# Substitutions in an antibody against a HicA family toxin

Our target is a type II toxin-antitoxin system HicA family toxin from Synergistota: MSPTLPRLTGAEMIAFLKRCGFRRTRQRGSHVVMENDDGRVTVVPLHEGKTLGTGILKTILKSAGIAEDELRR

Our starting antibody Fv, numbered sequentially along its heavy (H:) and light (L:) chains, is: VH: EVQLQQSGAELVRPGALVKLSCKASGFTFTKSTMHWVKQRPEQGLEWIGRIYPRIGQAIYDPKFQGKASITADTSSNTAYLQLSSLTSEDTAVYYCARAKGKGSGGATDYWGQGTSVTVSS VL: DIQMTQSPASLSVSVGETVTITCRASENILKFLAWYQQKQGKSPQLLVYAADKLYDGVPSRFSGSGSGTQYSLKINSLQSEDFGNYYCQHLDPAFPITFGGGTKLEIK

Here is the predicted structure of the unmutated complex.
């Protein structure tokens, strides 16, 4: 049985990415761009109160180069 | 000194498979992002994909899904590009490149010398 | 996908002239744009990143500018070693990375 991914809002995902060494650098409408010191970049949709879909959450992590297990910690 | 040393030229038949290598030195390979770029003769540049060697996860342009496989070996500081089911459209020079770090947005500052792949029937 | 329209496709100019190459993106790419030079038989070399930041060691006669969907590379006082091909590249992480079609710069 695989553990399910946590349900996070865009704001919660941004906070998680900040703990992983990312910072917000740019924003296009509701989409927040996050970068780290290694030059990795990902984009988080930020919609008040809405949780991210599982597909979007996985895409954010993949683009950031972050293993899904790091989110479960 | 940053260096990306690519493997030698390949002459292969259609339908074959080829695996190209890119050996890195002069930087921390596991902290890097490595890109692969295709350039057909007398044509522009096409992005194939990138890999984060630390976790071994690759991201591809949809056009190269199923064609390209990007891997990395952190013990030898080497990135690989495997191309399958080769056709004449795969005849090109293939470059590896390293993403510049902080503030770059992912721009690539060091490029390998390129590997020529010729698919001949 | 973001389409990058690079112009001109080629131009022929004299040493000492000023050249401007442009890239237009189909979407706002938030200055996630780089410029590369590729001399014949060589690998590409980074000139400008983040739309307007000059890469270390690149001569100051090169400069990048733009925002939103419109970006330019300018070469002041063109030198003979500047001939070759120039490419823009968008790097917006919401889309697959693409290159512009390239500009061949020929010296008269």
């Amino acid at each position: 049985m695989s553990p399910t991914l946590p349900r996070l809002t865009g704001a919660e995902m941004i906070a998680f990415l900040k703990r992983c060494g990312f910072r917000r650098t740019r924003q296009r409408g509701s989409h927040v761009v996050m970068e780290n010191d290694d030059g990795r970049v990902t984009v988080v949709p930020l919609h008040e109160g809405k949780t991210l879909g599982t597909g979007i959450l996985k895409t954010i992590l993949k683009s950031a180069g972050i293993a899904e297990d790091e989110l479960r910690r | 000194e940053v260096q990306l040393q690519q493997s030698g030229a390949e002459l292969v038949r259609p339908g074959a498979l080829v695996k190209l290598s890119c050996k890195a030195s002069g930087f921390t390979f596991t902290k890097s992002t490595m890109h692969w770029v295709k350039q057909r003769p007398e044509q522009g540049l096409e992005w194939i994909g990138r890999i984060y060697p630390r976790i071994g996860q690759a991201i591809y342009d949809p056009k190269f899904q199923g064609k390209a496989s990007i891997t990395a070996d952190t013990s030898s500081n080497t990135a690989y590009l495997q191309l399958s089911s080769l056709t004449s459209e795969d005849t090109a020079v293939y470059y590896c490149a390293r993403a510049k770090g902080k503030g770059s947005g992912g721009a690539t500052d060091y490029w390998g010398q390129g590997t020529s792949v010729t698919v001949s029937s | 996908d973001i389409q990058m329209t690079q112009s001109p496709a080629s131009l022929s100019v004299s040493v000492g002239e000023t050249v401007t190459i442009t890239c237009r993106a189909s979407e706002n790419i938030l200055k996630f744009l780089a410029w590369y030079q590729q001399k014949q038989g060589k690998s590409p070399q980074l000139l400008v990143y983040a739309a307007d930041k000059l890469y270390d060691g690149v001569p100051s006669r090169f400069s990048g500018s733009g925002s939103g969907t419109q970006y330019s590379l300018k070469i002041n006082s063109l030198q003979s070693e500047d001939f070759g091909n120039y490419y823009c590249q968008h790097l917006d992480p919401a889309f697959p990375i693409t290159f512009g079609g390239g500009t061949k710069l020929e010296i008269k």

Every structure and outcome here reflects a prediction, not a laboratory measurement.

## Step 1: H:Ala58Tyr and H:Gly101Arg

We begin with H:Ala58Tyr in CDR-H2 and H:Gly101Arg in CDR-H3, which together are expected to give a weaker binder. H:Ala58 only grazes the target's Lys62, and H:Gly101 its Asp37–Gly39 stretch (target residues carry no prefix). The variant has no reliable pose. Either larger side chain may crowd the interface, and we keep neither.

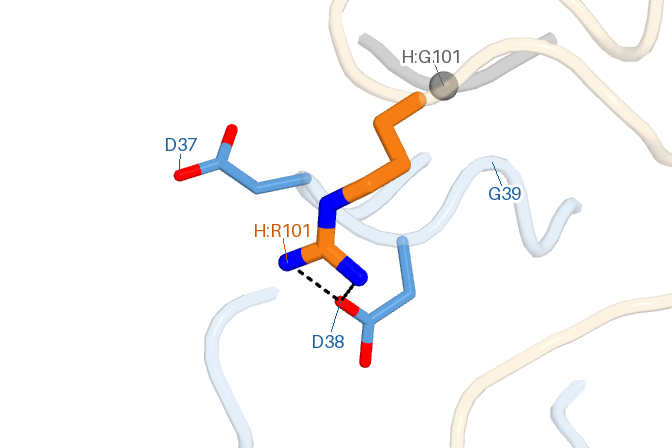
H:Gly101Arg, with the old residue gray, the new one orange, and target Asp37, Asp38 and Gly39 blue. In every panel, a dashed line is a polar contact in that particular model; only those that persist from model to model count as bonds in the text.

## Step 2: H:Gly106Lys

With H:Gly106Lys in CDR-H3, we expect a weaker binder. The glycine just brushes Gly39, and with lysine the antibody cannot be placed confidently. Perhaps this spot needs glycine's small size or flexibility.

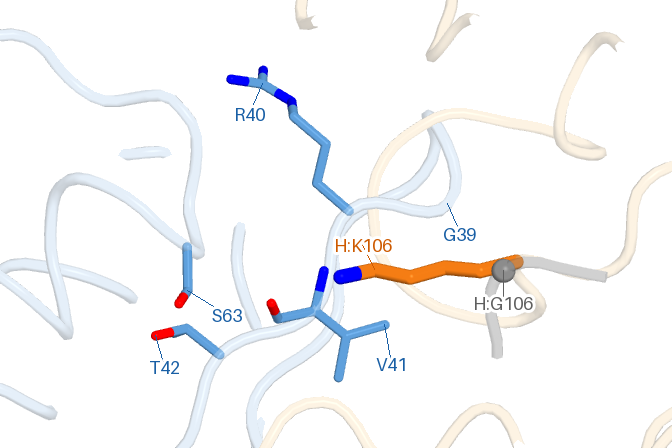
H:Gly106Lys, overlaid on the earlier pose, with target Gly39, Arg40 and Val41.

## Step 3: H:Ile55Val

H:Ile55Val, in CDR-H2, is expected to bind about equally well. Isoleucine rests against Gly65 and Ile66, whereas the shorter valine skims Gly65 and Ala67, and L:Leu30 stops packing against Arg26. Those contacts seem to matter little. The starting design remains the running best.

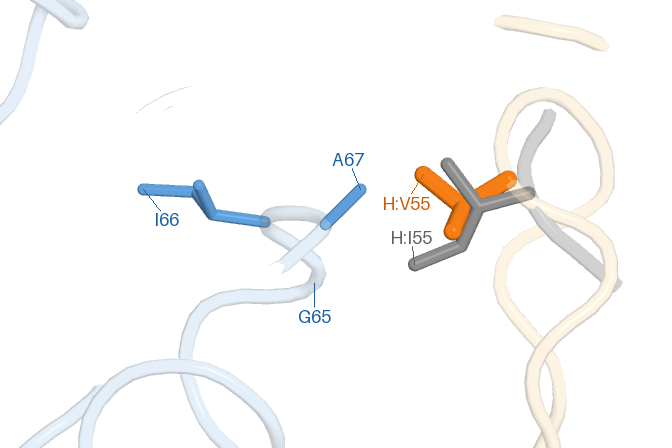
H:Ile55Val beside target Gly65, Ile66 and Ala67.

## Step 4: H:Gly105Asn and H:Gly106Ser

Pairing H:Gly105Asn with H:Gly106Ser in CDR-H3 is expected to make a weaker binder. These glycines lightly touch Glu35, Val41 and Gly39, and no convincing pose emerges without them. Even modest side chains may disturb this loop.

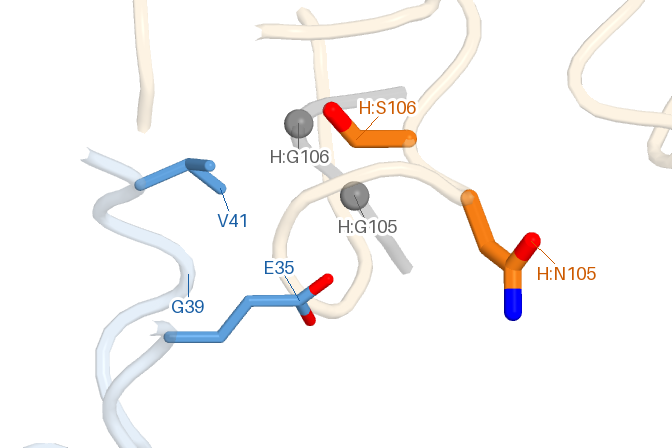
H:Gly105Asn and H:Gly106Ser with target Glu35, Gly39 and Val41.

## Step 5: L:Asp92Phe

Over in CDR-L3, L:Asp92Phe is expected to be a stronger binder, and it becomes the running best. Aspartate forms a salt bridge with Arg28, on a target strand, while phenylalanine packs against the same residue. Arginine's flat, charged end pairs well with aromatic rings, which may outweigh an ion pair that competes with water.

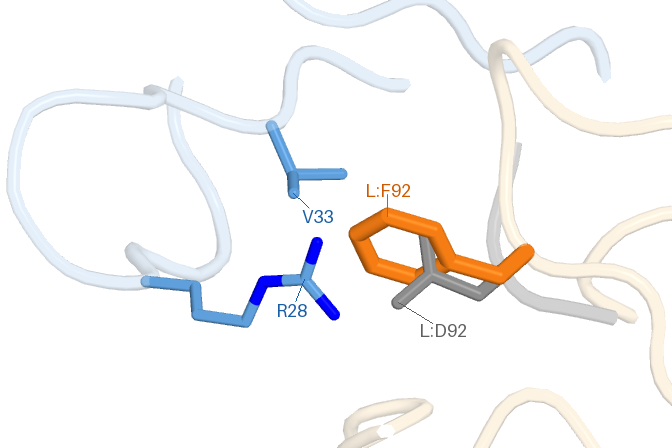
L:Asp92Phe with target Arg28 and Val33.

## Step 6: L:Asn28Trp

A weaker binder is expected from L:Asn28Trp in CDR-L1. The asparagine lies against the target's Arg28 and hydrogen-bonds to it through its own backbone. Tryptophan leaves the pose uncertain, possibly because it is too bulky here.

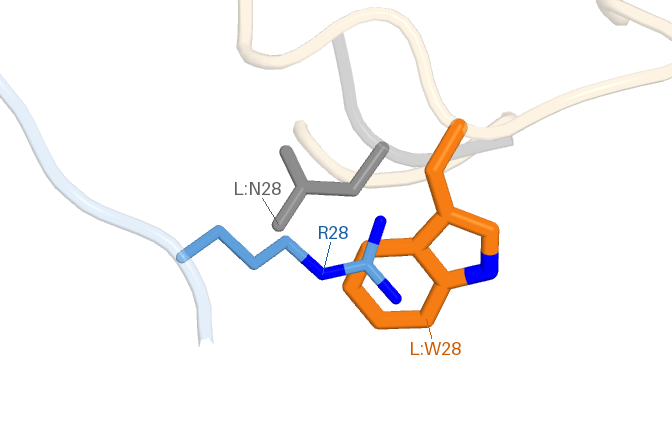
L:Asn28Trp next to target Arg28.

## Step 7: H:Lys102Tyr and L:Pro93Thr

Next come H:Lys102Tyr in CDR-H3 and L:Pro93Thr in CDR-L3, and we expect a far weaker binder. The lysine meets Asp37 through packing and a backbone hydrogen bond, while the proline covers Val41, Thr42 and Val43. With no dependable pose for the variant, we cannot apportion the loss.

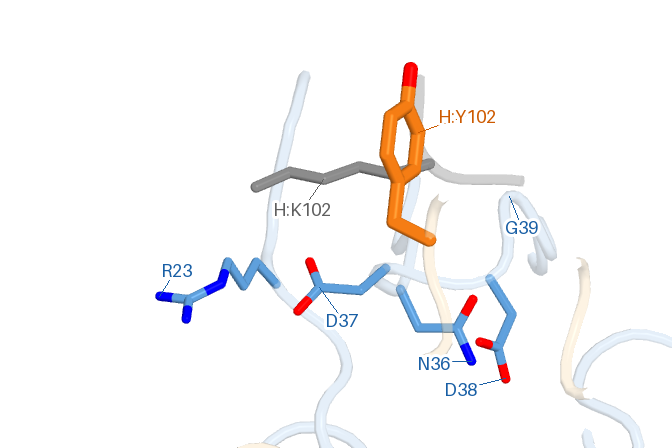
H:Lys102Tyr with target Arg23, Asn36 and Asp37.

## Step 8: L:Phe92Ser

L:Phe92Ser, in CDR-L3, is expected to be a much weaker binder. The ring against Arg28 is gone, and so is any trustworthy pose. Serine offers neither phenylalanine's broad surface nor aspartate's charge, which could explain the drop.

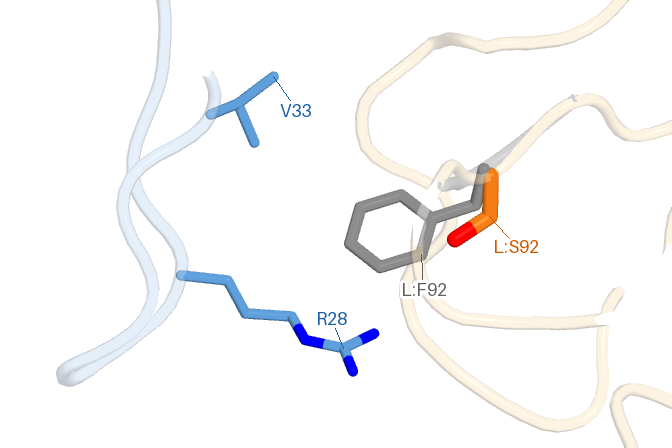
L:Phe92Ser, overlaid on the earlier pose, with target Arg28 and Val33.

## Step 9: H:Tyr52Asn

In CDR-H2, H:Tyr52Asn is expected to yield a far weaker binder. Tyrosine leans on Arg40 and Gly65 and hydrogen-bonds to the Ser63 backbone. Asparagine is probably too short to span these partners, and no clear pose results.

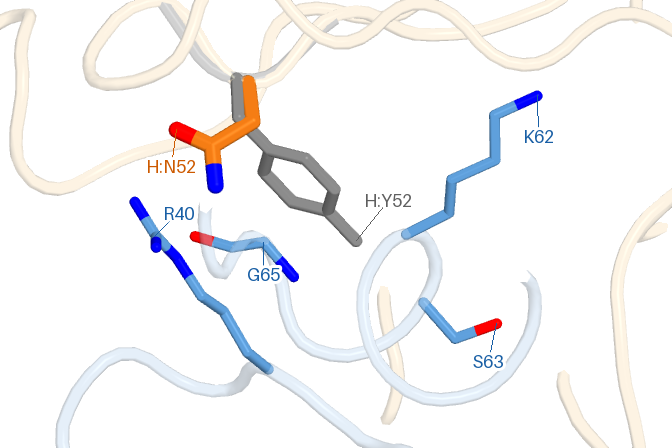
H:Tyr52Asn, overlaid on the earlier pose, with target Arg40, Ser63 and Gly65.

## Step 10: H:Ile55Val and L:Lys31Glu

Combine H:Ile55Val with L:Lys31Glu in CDR-L1, and we expect a far stronger binder. Both join the running best. The lysine hardly reaches Arg26, but glutamate packs against Arg28 and forms a salt bridge with it. Valine only brushes Arg40 and Gly65. Elsewhere, H:Thr33 gains a hydrogen bond to the Gly39 backbone, and H:Arg54 a salt bridge with Asp38.

Valine alone changes little in step 3, so the likelier cause is the charge reversal beside the target's arginines.

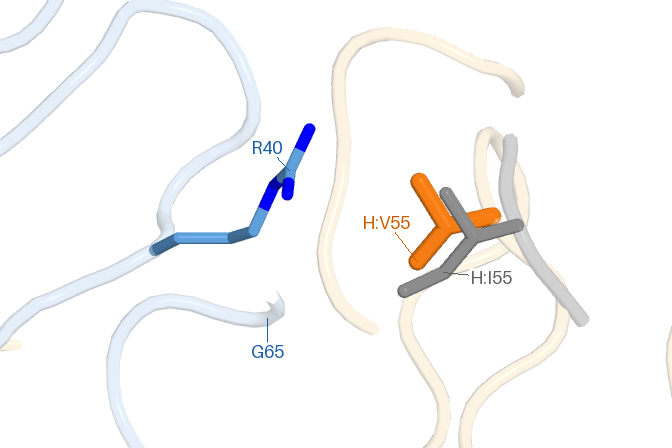
H:Ile55Val, with the old binder overlaid on the new pose, near target Arg40 and Gly65.

## Step 11: H:Thr33Ala

H:Thr33Ala, in CDR-H1, is expected to be a weaker binder. Threonine hydrogen-bonds to the backbone of Asp38 and Gly39, whereas alanine, lacking a hydroxyl, merely grazes Gly39. The pose shifts and light-chain contacts with Arg26 and Val41 are lost, suggesting that threonine helps position the whole antibody.

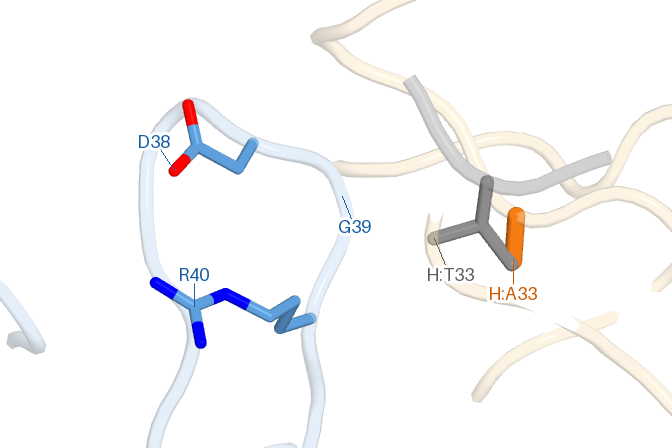
H:Thr33Ala with target Asp38, Gly39 and Arg40.

## Step 12: H:Tyr52Phe and L:Glu31Phe

From H:Tyr52Phe with L:Glu31Phe, we expect a much weaker binder. Both rings keep the old packing partners, but the hydrogen bond to Ser63 and the salt bridge with Arg28 disappear, as do hydrogen bonds to Gly39 and Arg26 elsewhere. Packing alone seems insufficient, though we cannot separate the two substitutions.

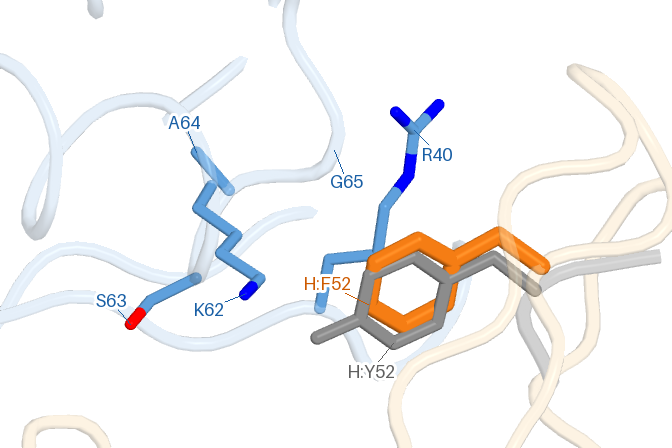
H:Tyr52Phe with target Arg40, Ser63 and Gly65.

## Step 13: L:Ala94Phe

L:Ala94Phe, in CDR-L3, is expected to be a far stronger binder, and we carry it forward. Alanine scarcely touches Thr59 and Ser63. Phenylalanine reaches Val43 on a strand and Thr59 and Ile60 on a helix, plausibly filling a hydrophobic patch between them. Meanwhile, H:Gln57 gains a hydrogen bond to the Lys62 backbone, and L:Pro93 loses one to Ser63.

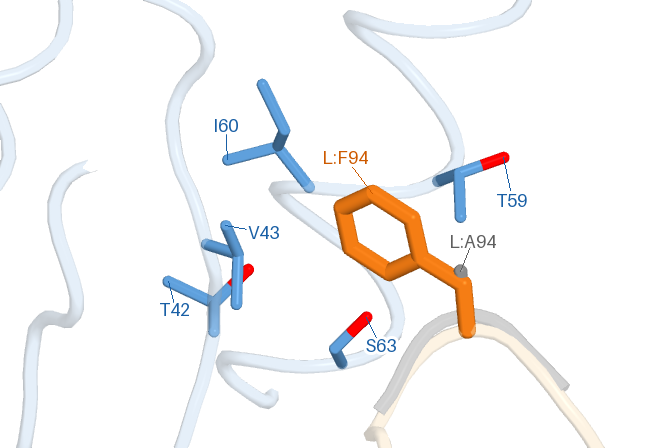
L:Ala94Phe with target Val43, Thr59 and Ile60.

## Step 14: H:Tyr52His

With H:Tyr52His, the expectation is a weaker binder. Histidine sits against Asp38 and Arg40, giving up Gly65 and the hydrogen bond to Ser63. H:Thr33 and H:Gln57 also lose hydrogen bonds. The smaller ring apparently lacks the reach.

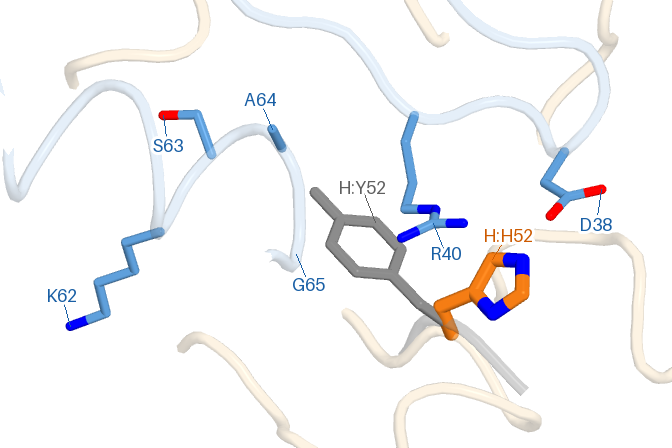
H:Tyr52His with target Asp38, Arg40 and Ser63.

## Step 15: H:Tyr52Phe and L:Leu30Asn

H:Tyr52Phe, now paired with L:Leu30Asn in CDR-L1, is expected to give a weaker binder. Phenylalanine keeps Arg40 and Gly65 but loses Ser63, which hydrogen-bonds to L:Pro93 instead. Asparagine preserves leucine's backbone bond to Arg26 but not its packing against His31. Either loss could matter.

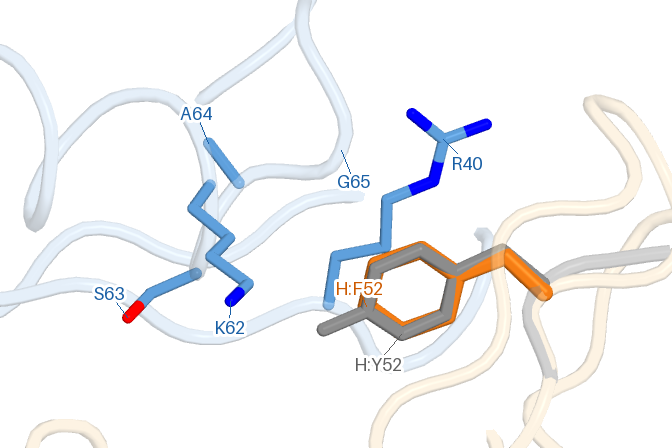
H:Tyr52Phe beside target Arg40 and Lys62 through Gly65.

## Step 16: H:Gly106Met and L:Leu30Ser

A far weaker binder is expected when H:Gly106Met accompanies L:Leu30Ser. Methionine, like glycine, makes only glancing contact around Val41. Serine keeps the backbone bond to Arg26 but trades His31 for Arg28. H:Thr33 also loses its hydrogen bonds to Asp38, which may contribute, though either substitution could be responsible.

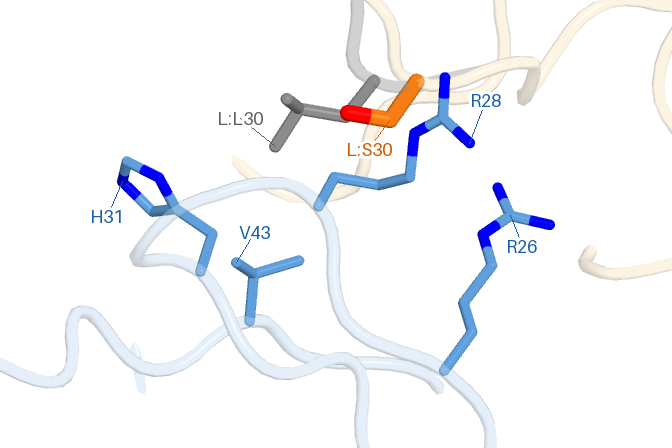
L:Leu30Ser with target Arg26, Arg28 and His31.

## Step 17: H:Tyr52Arg

H:Tyr52Arg is expected to be a much weaker binder. Arginine retains the hydrogen bond to Ser63, so that bond alone seems not to suffice. It loses the packing against Ser63 and Gly65 and brings a probably repulsive charge near Arg40, while H:Thr33 loses its bonds to Asp38 and Gly39.

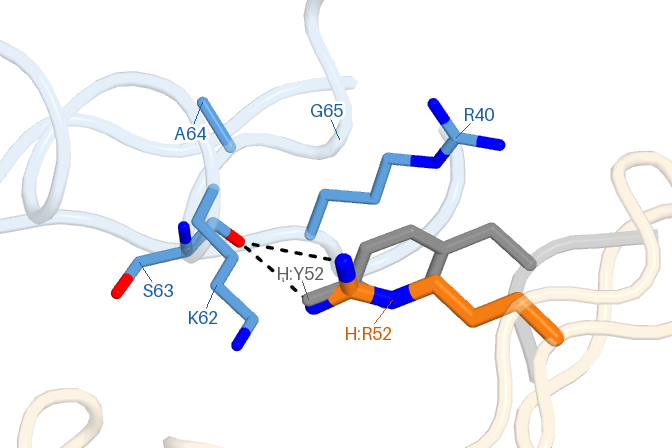
H:Tyr52Arg with target Arg40, Ser63 and Gly65.

## Step 18: H:Lys102Arg

H:Lys102Arg, in CDR-H3, leaves expected binding about unchanged, so the running best stands. Lysine rests against Arg23. Arginine adds Thr25, Glu35, Asn36 and a salt bridge with Asp37, but its charge lies close to Arg23, which may cancel the gain.

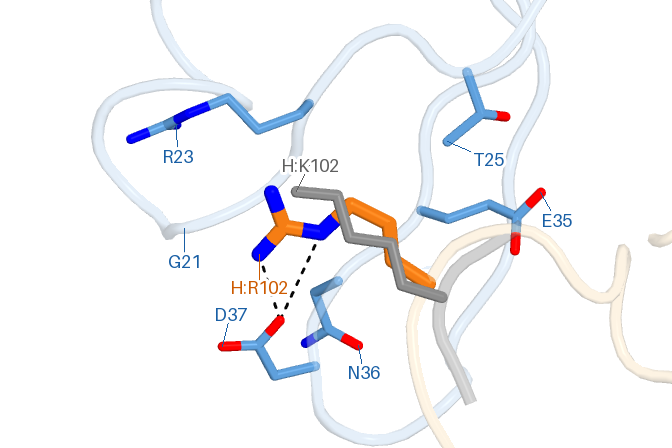
H:Lys102Arg with target Arg23, Thr25, Glu35 and Asp37.

## The design with H:Ile55Val, L:Lys31Glu, L:Asp92Phe and L:Ala94Phe

Our overall best comes from step 13 and is expected to be a far stronger binder than the start, with a confidently predicted interface: VH: EVQLQQSGAELVRPGALVKLSCKASGFTFTKSTMHWVKQRPEQGLEWIGRIYPRVGQAIYDPKFQGKASITADTSSNTAYLQLSSLTSEDTAVYYCARAKGKGSGGATDYWGQGTSVTVSS VL: DIQMTQSPASLSVSVGETVTITCRASENILEFLAWYQQKQGKSPQLLVYAADKLYDGVPSRFSGSGSGTQYSLKINSLQSEDFGNYYCQHLFPFFPITFGGGTKLEIK

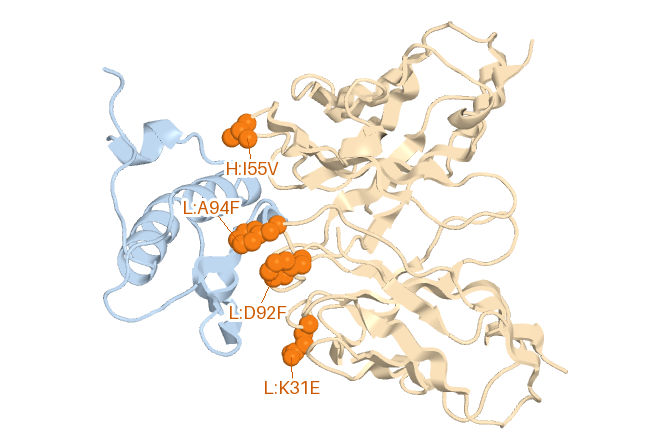
The final complex, target pale blue and binder pale orange, with side chains that differ from the start as orange spheres.

So what does this target want? On the light chain, the predictions favor a large hydrophobic ring at L:94 against Val43, Thr59 and Ile60, and probably an acid at L:31 facing Arg28. They also favor phenylalanine at L:92, although its Arg28 contact is not evident in the final model. L:Phe32 and L:Pro93 cover the valine-rich strands, but neither is tested alone.

On the heavy chain, they favor tyrosine at H:52, an uncharged ring that can hydrogen-bond to Ser63, and threonine at H:33, holding the Asp38–Gly39 backbone. H:55 and H:102 tolerate conservative substitutions.

The predictions argue against shrinking H:Tyr52, placing positive charge there, or putting tryptophan at L:28. They also favor keeping the CDR-H3 glycines and L:Leu30, though most of that evidence comes from paired substitutions.